Design review of a minibinder against a DUF3572 family protein

The target was a DUF3572 family protein from Alphaproteobacteria, and the sequence used may be one domain of it.

Target sequence: MVSSFCAYSLIFFQGLISRMTQGSIKNSDEAETLALEVLQFVLADEVLQGRFMSITGITPIDFRQAVHEKEFLGGVLDFLLGNETDLLKFCEEYQIDPEQPSIARRLLPGYTNSD

Starting binder sequence: NSFYRRMLIINKDEFKEFMSEAKKGGSAEMIAYVDDDVAVRMKADNGRVEIFLIEDGKERKVFEIELYTEEEKKEFLFALFEAIAEAWEIAESR

The two are predicted to dock like this:
Amino acid sequence: MVSSFCAYSLIFFQGLISRMTQGSIKNSDEAETLALEVLQFVLADEVLQGRFMSITGITPIDFRQAVHEKEFLGGVLDFLLGNETDLLKFCEEYQIDPEQPSIARRLLPGYTNSD
Amino acid sequence: NSFYRRMLIINKDEFKEFMSEAKKGGSAEMIAYVDDDVAVRMKADNGRVEIFLIEDGKERKVFEIELYTEEEKKEFLFALFEAIAEAWEIAESR
Repeated sequence: MVSSFCAYSLIFFQGLISRMTQGSIKNSDEAETLALEVLQFVLADEVLQGRFMSITGITPIDFRQAVHEKEFLGGVLDFLLGNETDLLKFCEEYQIDPEQPSIARRLLPGYTNSD
Repeated sequence: NSFYRRMLIINKDEFKEFMSEAKKGGSAEMIAYVDDDVAVRMKADNGRVEIFLIEDGKERKVFEIELYTEEEKKEFLFALFEAIAEAWEIAESR
């Protein structure tokens, strides 16, 4: 039992290190893929879905075209980045470095540096 | 809000298991309803993933791909959201 727990811990840490060295987002295509995964995460949660639809005002007619638009996908990342609890939950569930969504955001249009 | 209710069609745990089985080359199936008569169905078998649109009991395949690479994952996700959007458009037109 103790051996099995240690093995699972080592596999987890090695998986994390491998993702950090292989999965760094480098271009807009990879940023789009992450944004699509965030969108699925949002649509799979009733509370997140409700907030997302309320904020964006998106309709079914607009949604079909919007998912192909990099500005919309940037907005999906903005939605996630605007709530630290949701951001950390997403990154934990998808085993992604918490810095990756903000890196991806800068690779999509509509980003403003408004600190 | 009927729009809000229609948007709540993806079971998180079911979808996670579907994607896990699809990546393993296993068999899985799930269905996401947009309305009583309108749904999106997904089927995975032996590395192939198919998406179907269901309207009034009639099913038509709208996408298929062998799902092995990250690029194919991106294509699958695009196709899934397009099918959901089409299902929403159908439900809104009724």

All structures and effects on binding described here were computed, and none was measured.

The first round tested A85M, which was predicted to be harmful. In the starting design, Ala85 sat on the binder's second helix and rested against the target's Phe63 and Arg64. With methionine there, the complex could not be modelled with confidence, so its contacts could not be interpreted. The longer side chain may simply not have fitted where the helix lay close to the target. Alanine was kept.

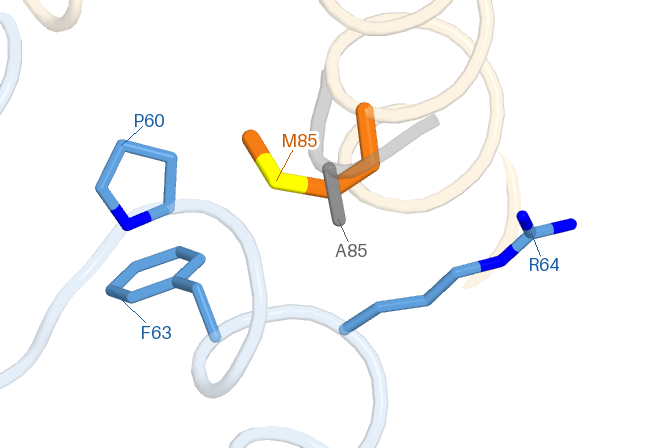
A85M beside target Pro60, Phe63 and Arg64, with the old side chain in gray, the new one in orange and the target's residues in blue. Each close-up shows one of several predicted models, with close polar atoms joined by dashes; the text follows the consensus of the predictions, so the two can differ.

Round 2, E89G, was predicted to be neutral. Glu89, a turn further along the same helix, lay against the target's Ile61 and formed a salt bridge with its Arg64. Glycine made no lasting contact with the target, which suggested that these interactions contributed little, as is often true of salt bridges exposed to water. The parent sequence, meaning the best design so far, stayed as it was.

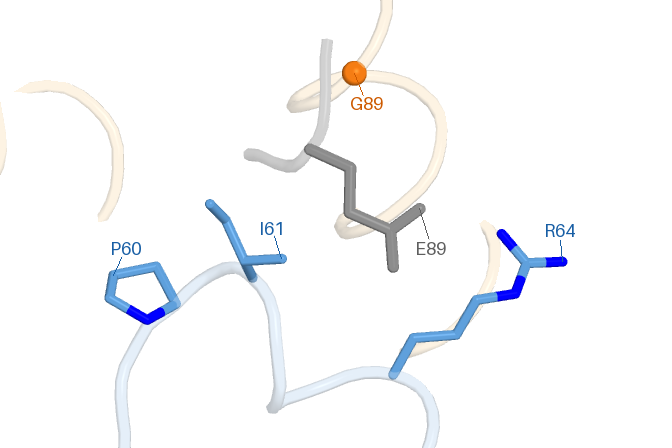
E89G with target Pro60, Ile61 and Arg64.

In round 3, L8R left predicted binding about the same. Leu8, in the binder's N-terminal loop, had touched the target's Glu46 and made a backbone hydrogen bond to its Gln49. Arginine might have paired with that glutamate, but it found no consistent partner. Meanwhile, binder Met7 picked up a contact with target Leu43, and binder Glu71 came near the like-charged target Asp29. The loop seemed able to rearrange at little cost, and the mutation was not adopted.

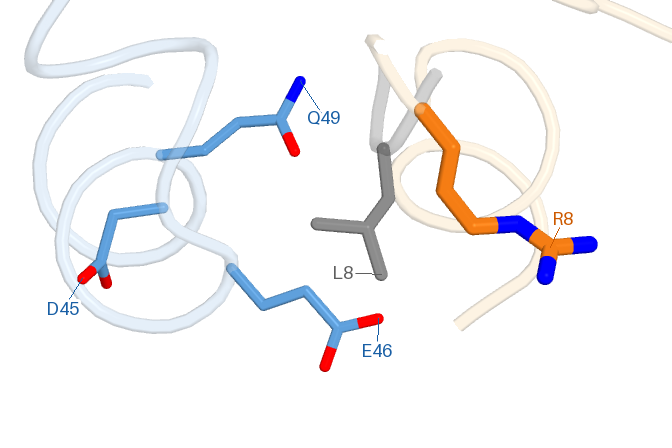
L8R with target Asp45, Glu46 and Gln49.

Predicted binding was stronger with A85S in round 4. Serine preserved the alanine's contacts with the target's Phe63 and Arg64, reached Ile61 as well, and hydrogen-bonded to the backbone of Pro60 and Ile61. The likely explanation was that a hydroxyl could satisfy polar backbone groups while adding very little bulk. Nearby binder residues also adjusted: Trp88 exchanged target Phe63 for Ile61, and Glu92 left Pro60. At the other end of the helix, binder Lys73 gained a contact with target Thr33. A85S entered the parent sequence.

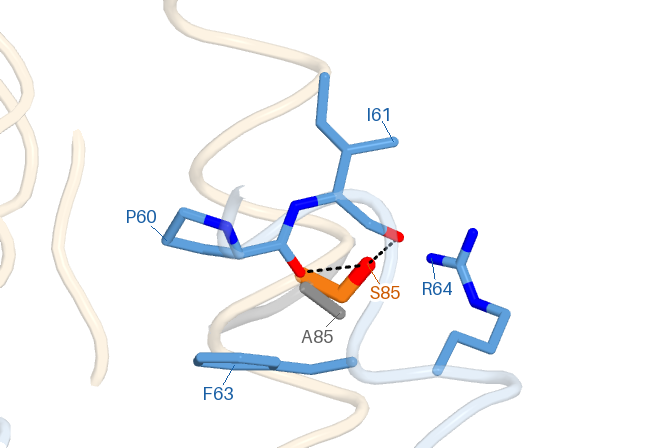
A85S with target Pro60, Ile61, Phe63 and Arg64.

Round 5 made S85E, a large predicted loss. Glutamate lay against the target's Pro60, Ile61, Phe63 and Arg64 and formed a salt bridge with Arg64, but the serine's hydrogen bonds to the backbone were gone. Binder Glu86 also paired with Arg64, while binder Glu89 lost its own bridge to it. The new charge pairs evidently did not compensate, probably because a longer, charged side chain was hard to accommodate in such a close approach. Ser85 stayed.

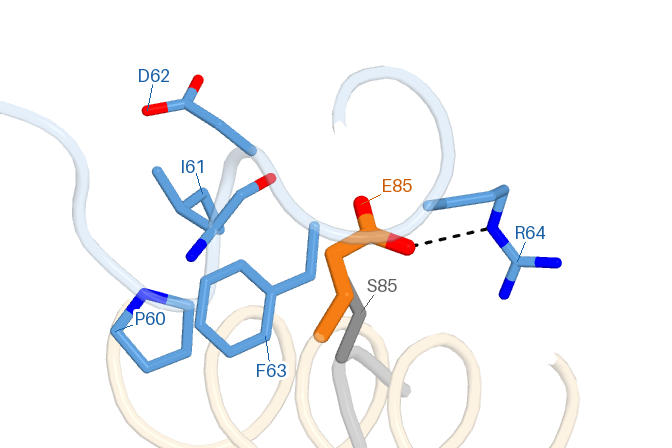
S85E with target Pro60, Ile61, Asp62, Phe63 and Arg64.

The L77Q mutant of round 6 was a poorer predicted binder. Leu77, on the second helix, had made a hydrophobic contact with the target's Leu36. Glutamine instead leaned on target Gln40 and hydrogen-bonded to it, and binder Lys73 lost its packing against target Thr33 and Glu37. A polar group gives up hydrogen bonds to water in order to form one at an interface, so the new bond was plausibly worth less than the leucine pairing it replaced. Leucine was retained.

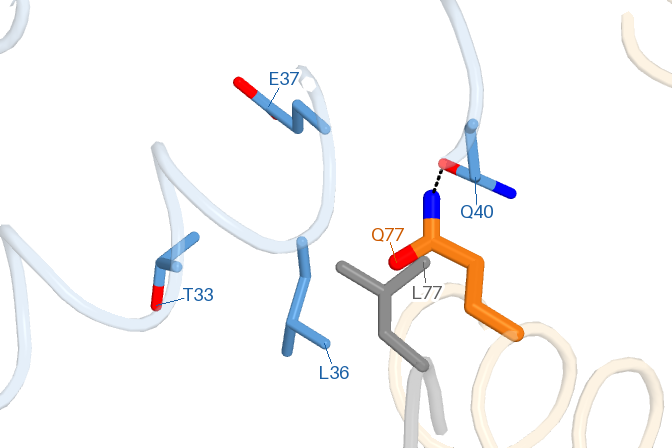
L77Q with target Thr33, Leu36, Glu37 and Gln40.

K73T, in round 7, was predicted to be deleterious. From the start of the second helix, Lys73 had stretched across the target's Thr33 and Glu37 and formed a salt bridge with the glutamate. Threonine, short and uncharged, only grazed Thr33. Losing both reach and positive charge opposite an acidic part of the target was the probable cause, and the lysine remained.

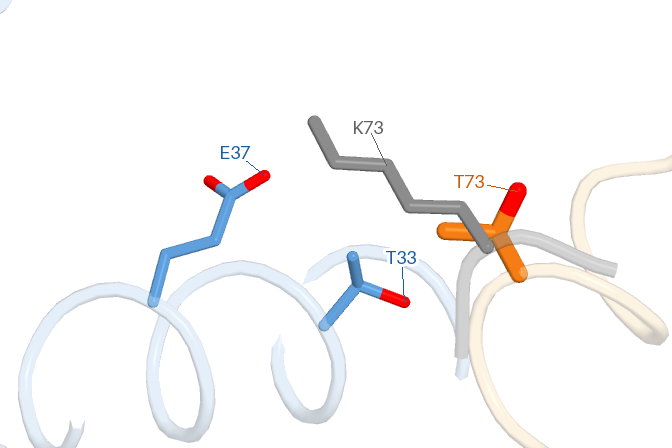
K73T with target Thr33 and Glu37.

In round 8, predicted binding was weaker with I84V. Ile84 of the second helix had only brushed the target's Pro60, and valine made similarly marginal contact with Pro60 and Phe63. The contacts did not explain the result. Valine is smaller and less favorable in a helix, so the effect may have arisen within the binder itself. The parent sequence kept Ile84.

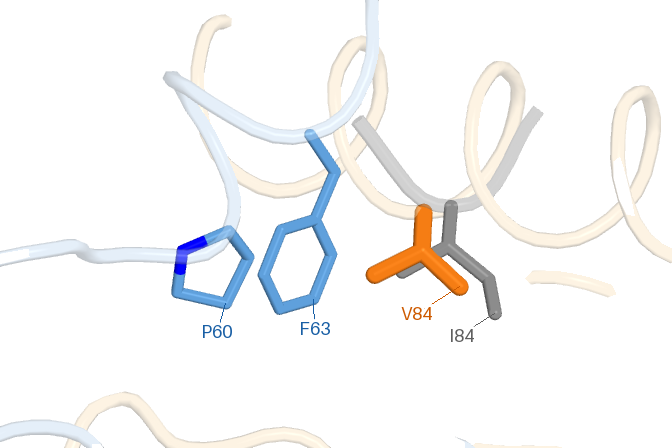
I84V with target Pro60 and Phe63.

Round 9 introduced F78E and gave a predicted gain. Phe78, also on the second helix, had lain against the target's Leu36, Val67 and His68. Glutamate kept only the His68 contact and sat near the like-charged target Glu32. Elsewhere, binder Glu71 was no longer close to target Asp29, and binder Glu82 stopped packing against target Arg64. Giving up hydrophobic contact and approaching another acid would ordinarily be unfavorable, so the local contacts offered no good explanation. Removing the ring may have let the helix settle differently. F78E was carried forward alongside A85S.

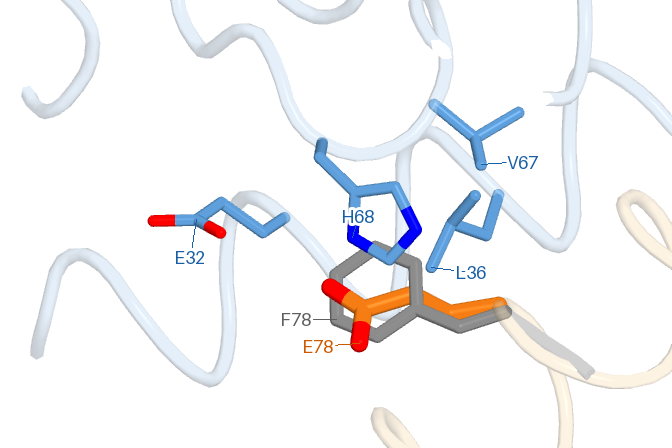
F78E with target Glu32, Leu36, Val67 and His68.

E72N was predicted to be beneficial in round 10. Position 72 lay in the binder loop just before the second helix, and neither glutamate nor asparagine held a contact with the target, so any effect was presumably indirect. The mutation removed a negative charge from the end of the helix that faced the target's Asp29, Glu32 and Glu37, and asparagine is also well suited to capping the start of a helix. Neither explanation was established. The parent sequence now carried E72N/F78E/A85S.

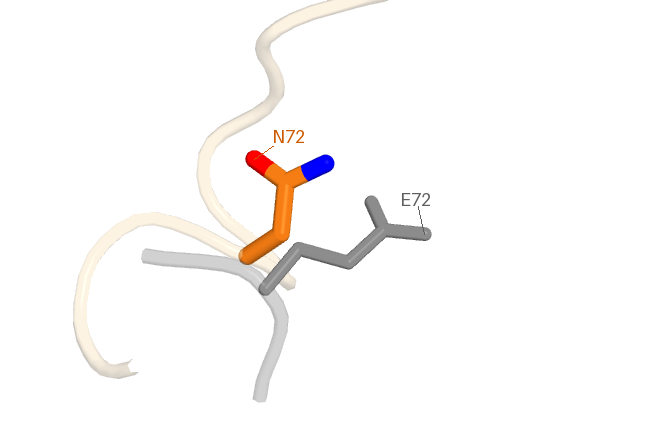
E72N, with no target residue close enough to be drawn.

Round 11, Y4L, was predicted to be harmless. In the starting design, Tyr4 of the N-terminal loop had touched and hydrogen-bonded to the target's Glu46, but in the current parent sequence it no longer engaged the target. Leucine did not engage it either, so there was apparently no interaction to lose. The mutation was set aside.

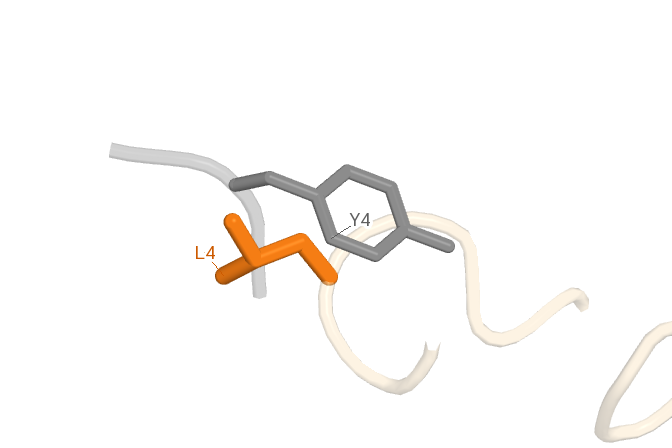
Y4L, with no target residue near enough to be shown.

V62L made no appreciable difference to predicted binding in round 12. Val62 belonged to the binder's fourth strand, away from the interface, and neither it nor leucine had a persistent contact with the target. One aliphatic side chain seemed to serve as well as the other, and valine was left in place.

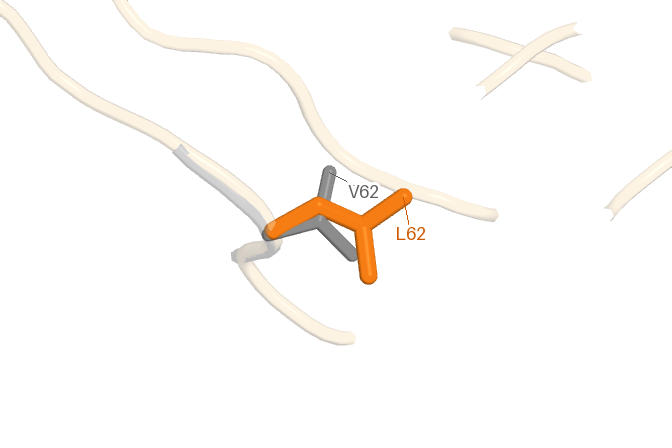
V62L, with no target residue in range to be drawn.

Round 13 tested K73R, and predicted binding was weaker. Lys73 had contacted the target's Thr33 and formed a salt bridge with its Glu37. Arginine did both and also packed against Glu37, while far from the mutation binder Met7 lost contact with target Glu46. These changes did not clearly account for the loss. Taken with K73T, the result suggested that charge and length alone were not enough, and that lysine's slimmer tip might fit better than a broad guanidinium group. Lys73 was again kept.

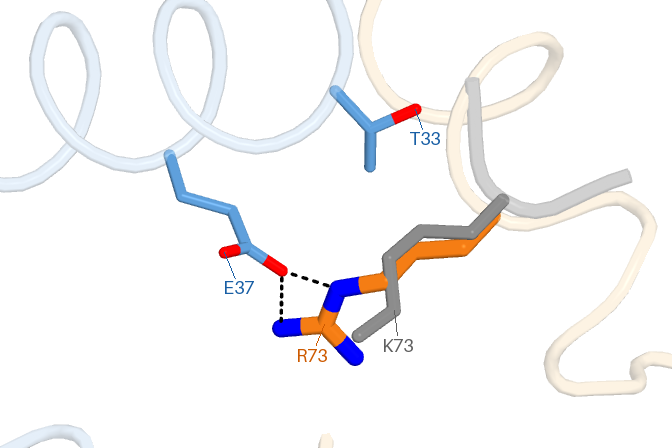
K73R with target Thr33 and Glu37.

S85W, in round 14, was predicted to be strongly deleterious. In this parent sequence, Ser85 hydrogen-bonded to the target backbone at Pro60, Ile61 and Arg64 and nestled against Phe63 and Arg64. Tryptophan retained only the bond to Pro60 and the contact with Arg64. The salt bridge to Arg64 passed from binder Glu89 to Glu82, and the N-terminal loop shifted, with binder Phe3 reaching target Pro60 and Met7 leaving Glu46. Methionine, glutamate and tryptophan differ in chemistry but are all much larger than alanine or serine, which pointed to size as the main constraint here. The serine was kept.

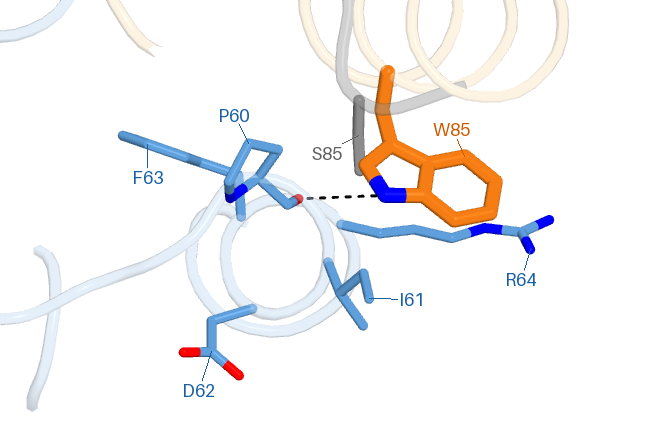
S85W with target Pro60, Ile61, Asp62, Phe63 and Arg64.

In round 15, I9V was predicted to be neutral. Ile9, in the N-terminal loop, had rested on the target's Glu46, whereas the shorter valine only skimmed Leu43 and Glu46. An aliphatic side chain lying against a charged surface residue probably contributed little to begin with. The parent sequence was unchanged.

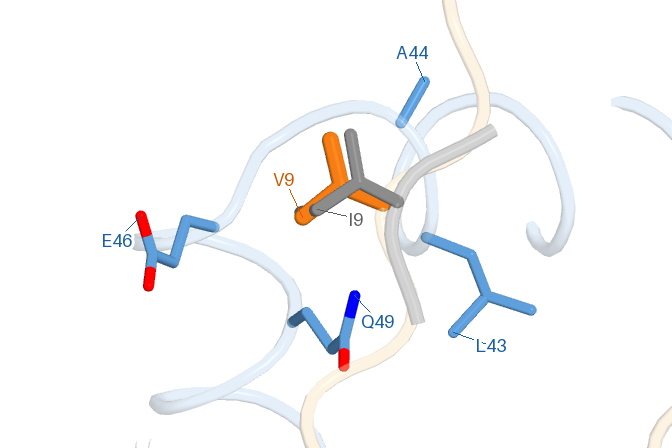
I9V with target Leu43, Ala44, Glu46 and Gln49.

The M7N mutant of round 16 was neither a better nor a poorer predicted binder. Met7, in the same loop, had lain across the target's Glu46 and Gln49. Asparagine replaced that packing with a hydrogen bond to Glu46. The polar patch appeared to accept either kind of contact, and the mutation was not taken up.

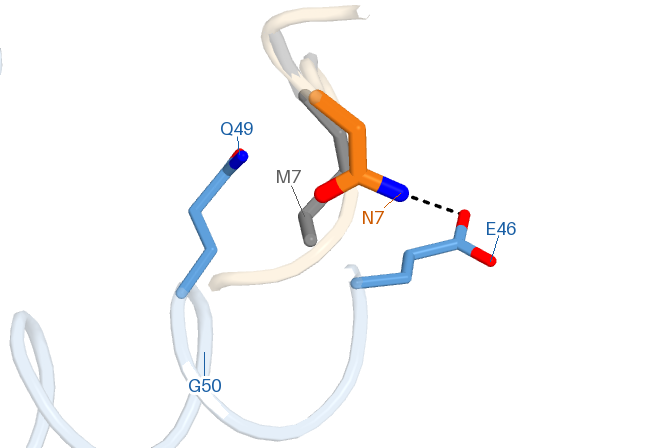
M7N with target Glu46, Gln49 and Gly50.

The best design overall was the E72N/F78E/A85S mutant from round 10. It was a far better predicted binder than the starting design, and its interface was modelled with confidence.

Final binder sequence: NSFYRRMLIINKDEFKEFMSEAKKGGSAEMIAYVDDDVAVRMKADNGRVEIFLIEDGKERKVFEIELYTEENKKEFLEALFEAISEAWEIAESR

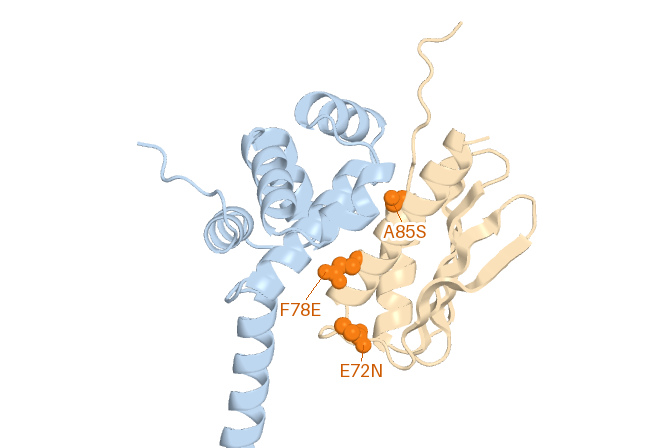
The whole final complex, with the target in pale blue, the binder in pale orange and the side chains that differ from the start as orange spheres.

For this target, the predictions favored an interface carried by the binder's second helix. At its center, Phe81 lay against the target's Leu36, Leu39, Gln40, Leu43, Phe63 and Val67, and further along Trp88 covered Pro60 and Ile61. Neither was mutated, so their importance was inferred from contacts alone. The clearest preference was for a small side chain at binder position 85, with serine best among those tried, probably because it could hydrogen-bond to the target backbone around Pro60 and Ile61. Hydrophobic leucine was preferred to glutamine at 77, opposite target Leu36, and lysine to both threonine and arginine at 73, opposite Glu37. The untested binder Lys74 supplied further positive charge against the target's Asp29 and Glu32. Asparagine at 72, glutamate at 78 and isoleucine at 84 were also favored, for reasons the contacts left open.

The predictions argued most strongly against large side chains at 85, even one that added a salt bridge, and also against trading the hydrophobic contact at 77 for a hydrogen bond. They were indifferent to the mutations tried at binder positions 4, 7, 8, 9, 62 and 89. The binder's N-terminal loop touched the target around Leu43, Glu46 and Gln49, but none of the side chains tested there appeared essential.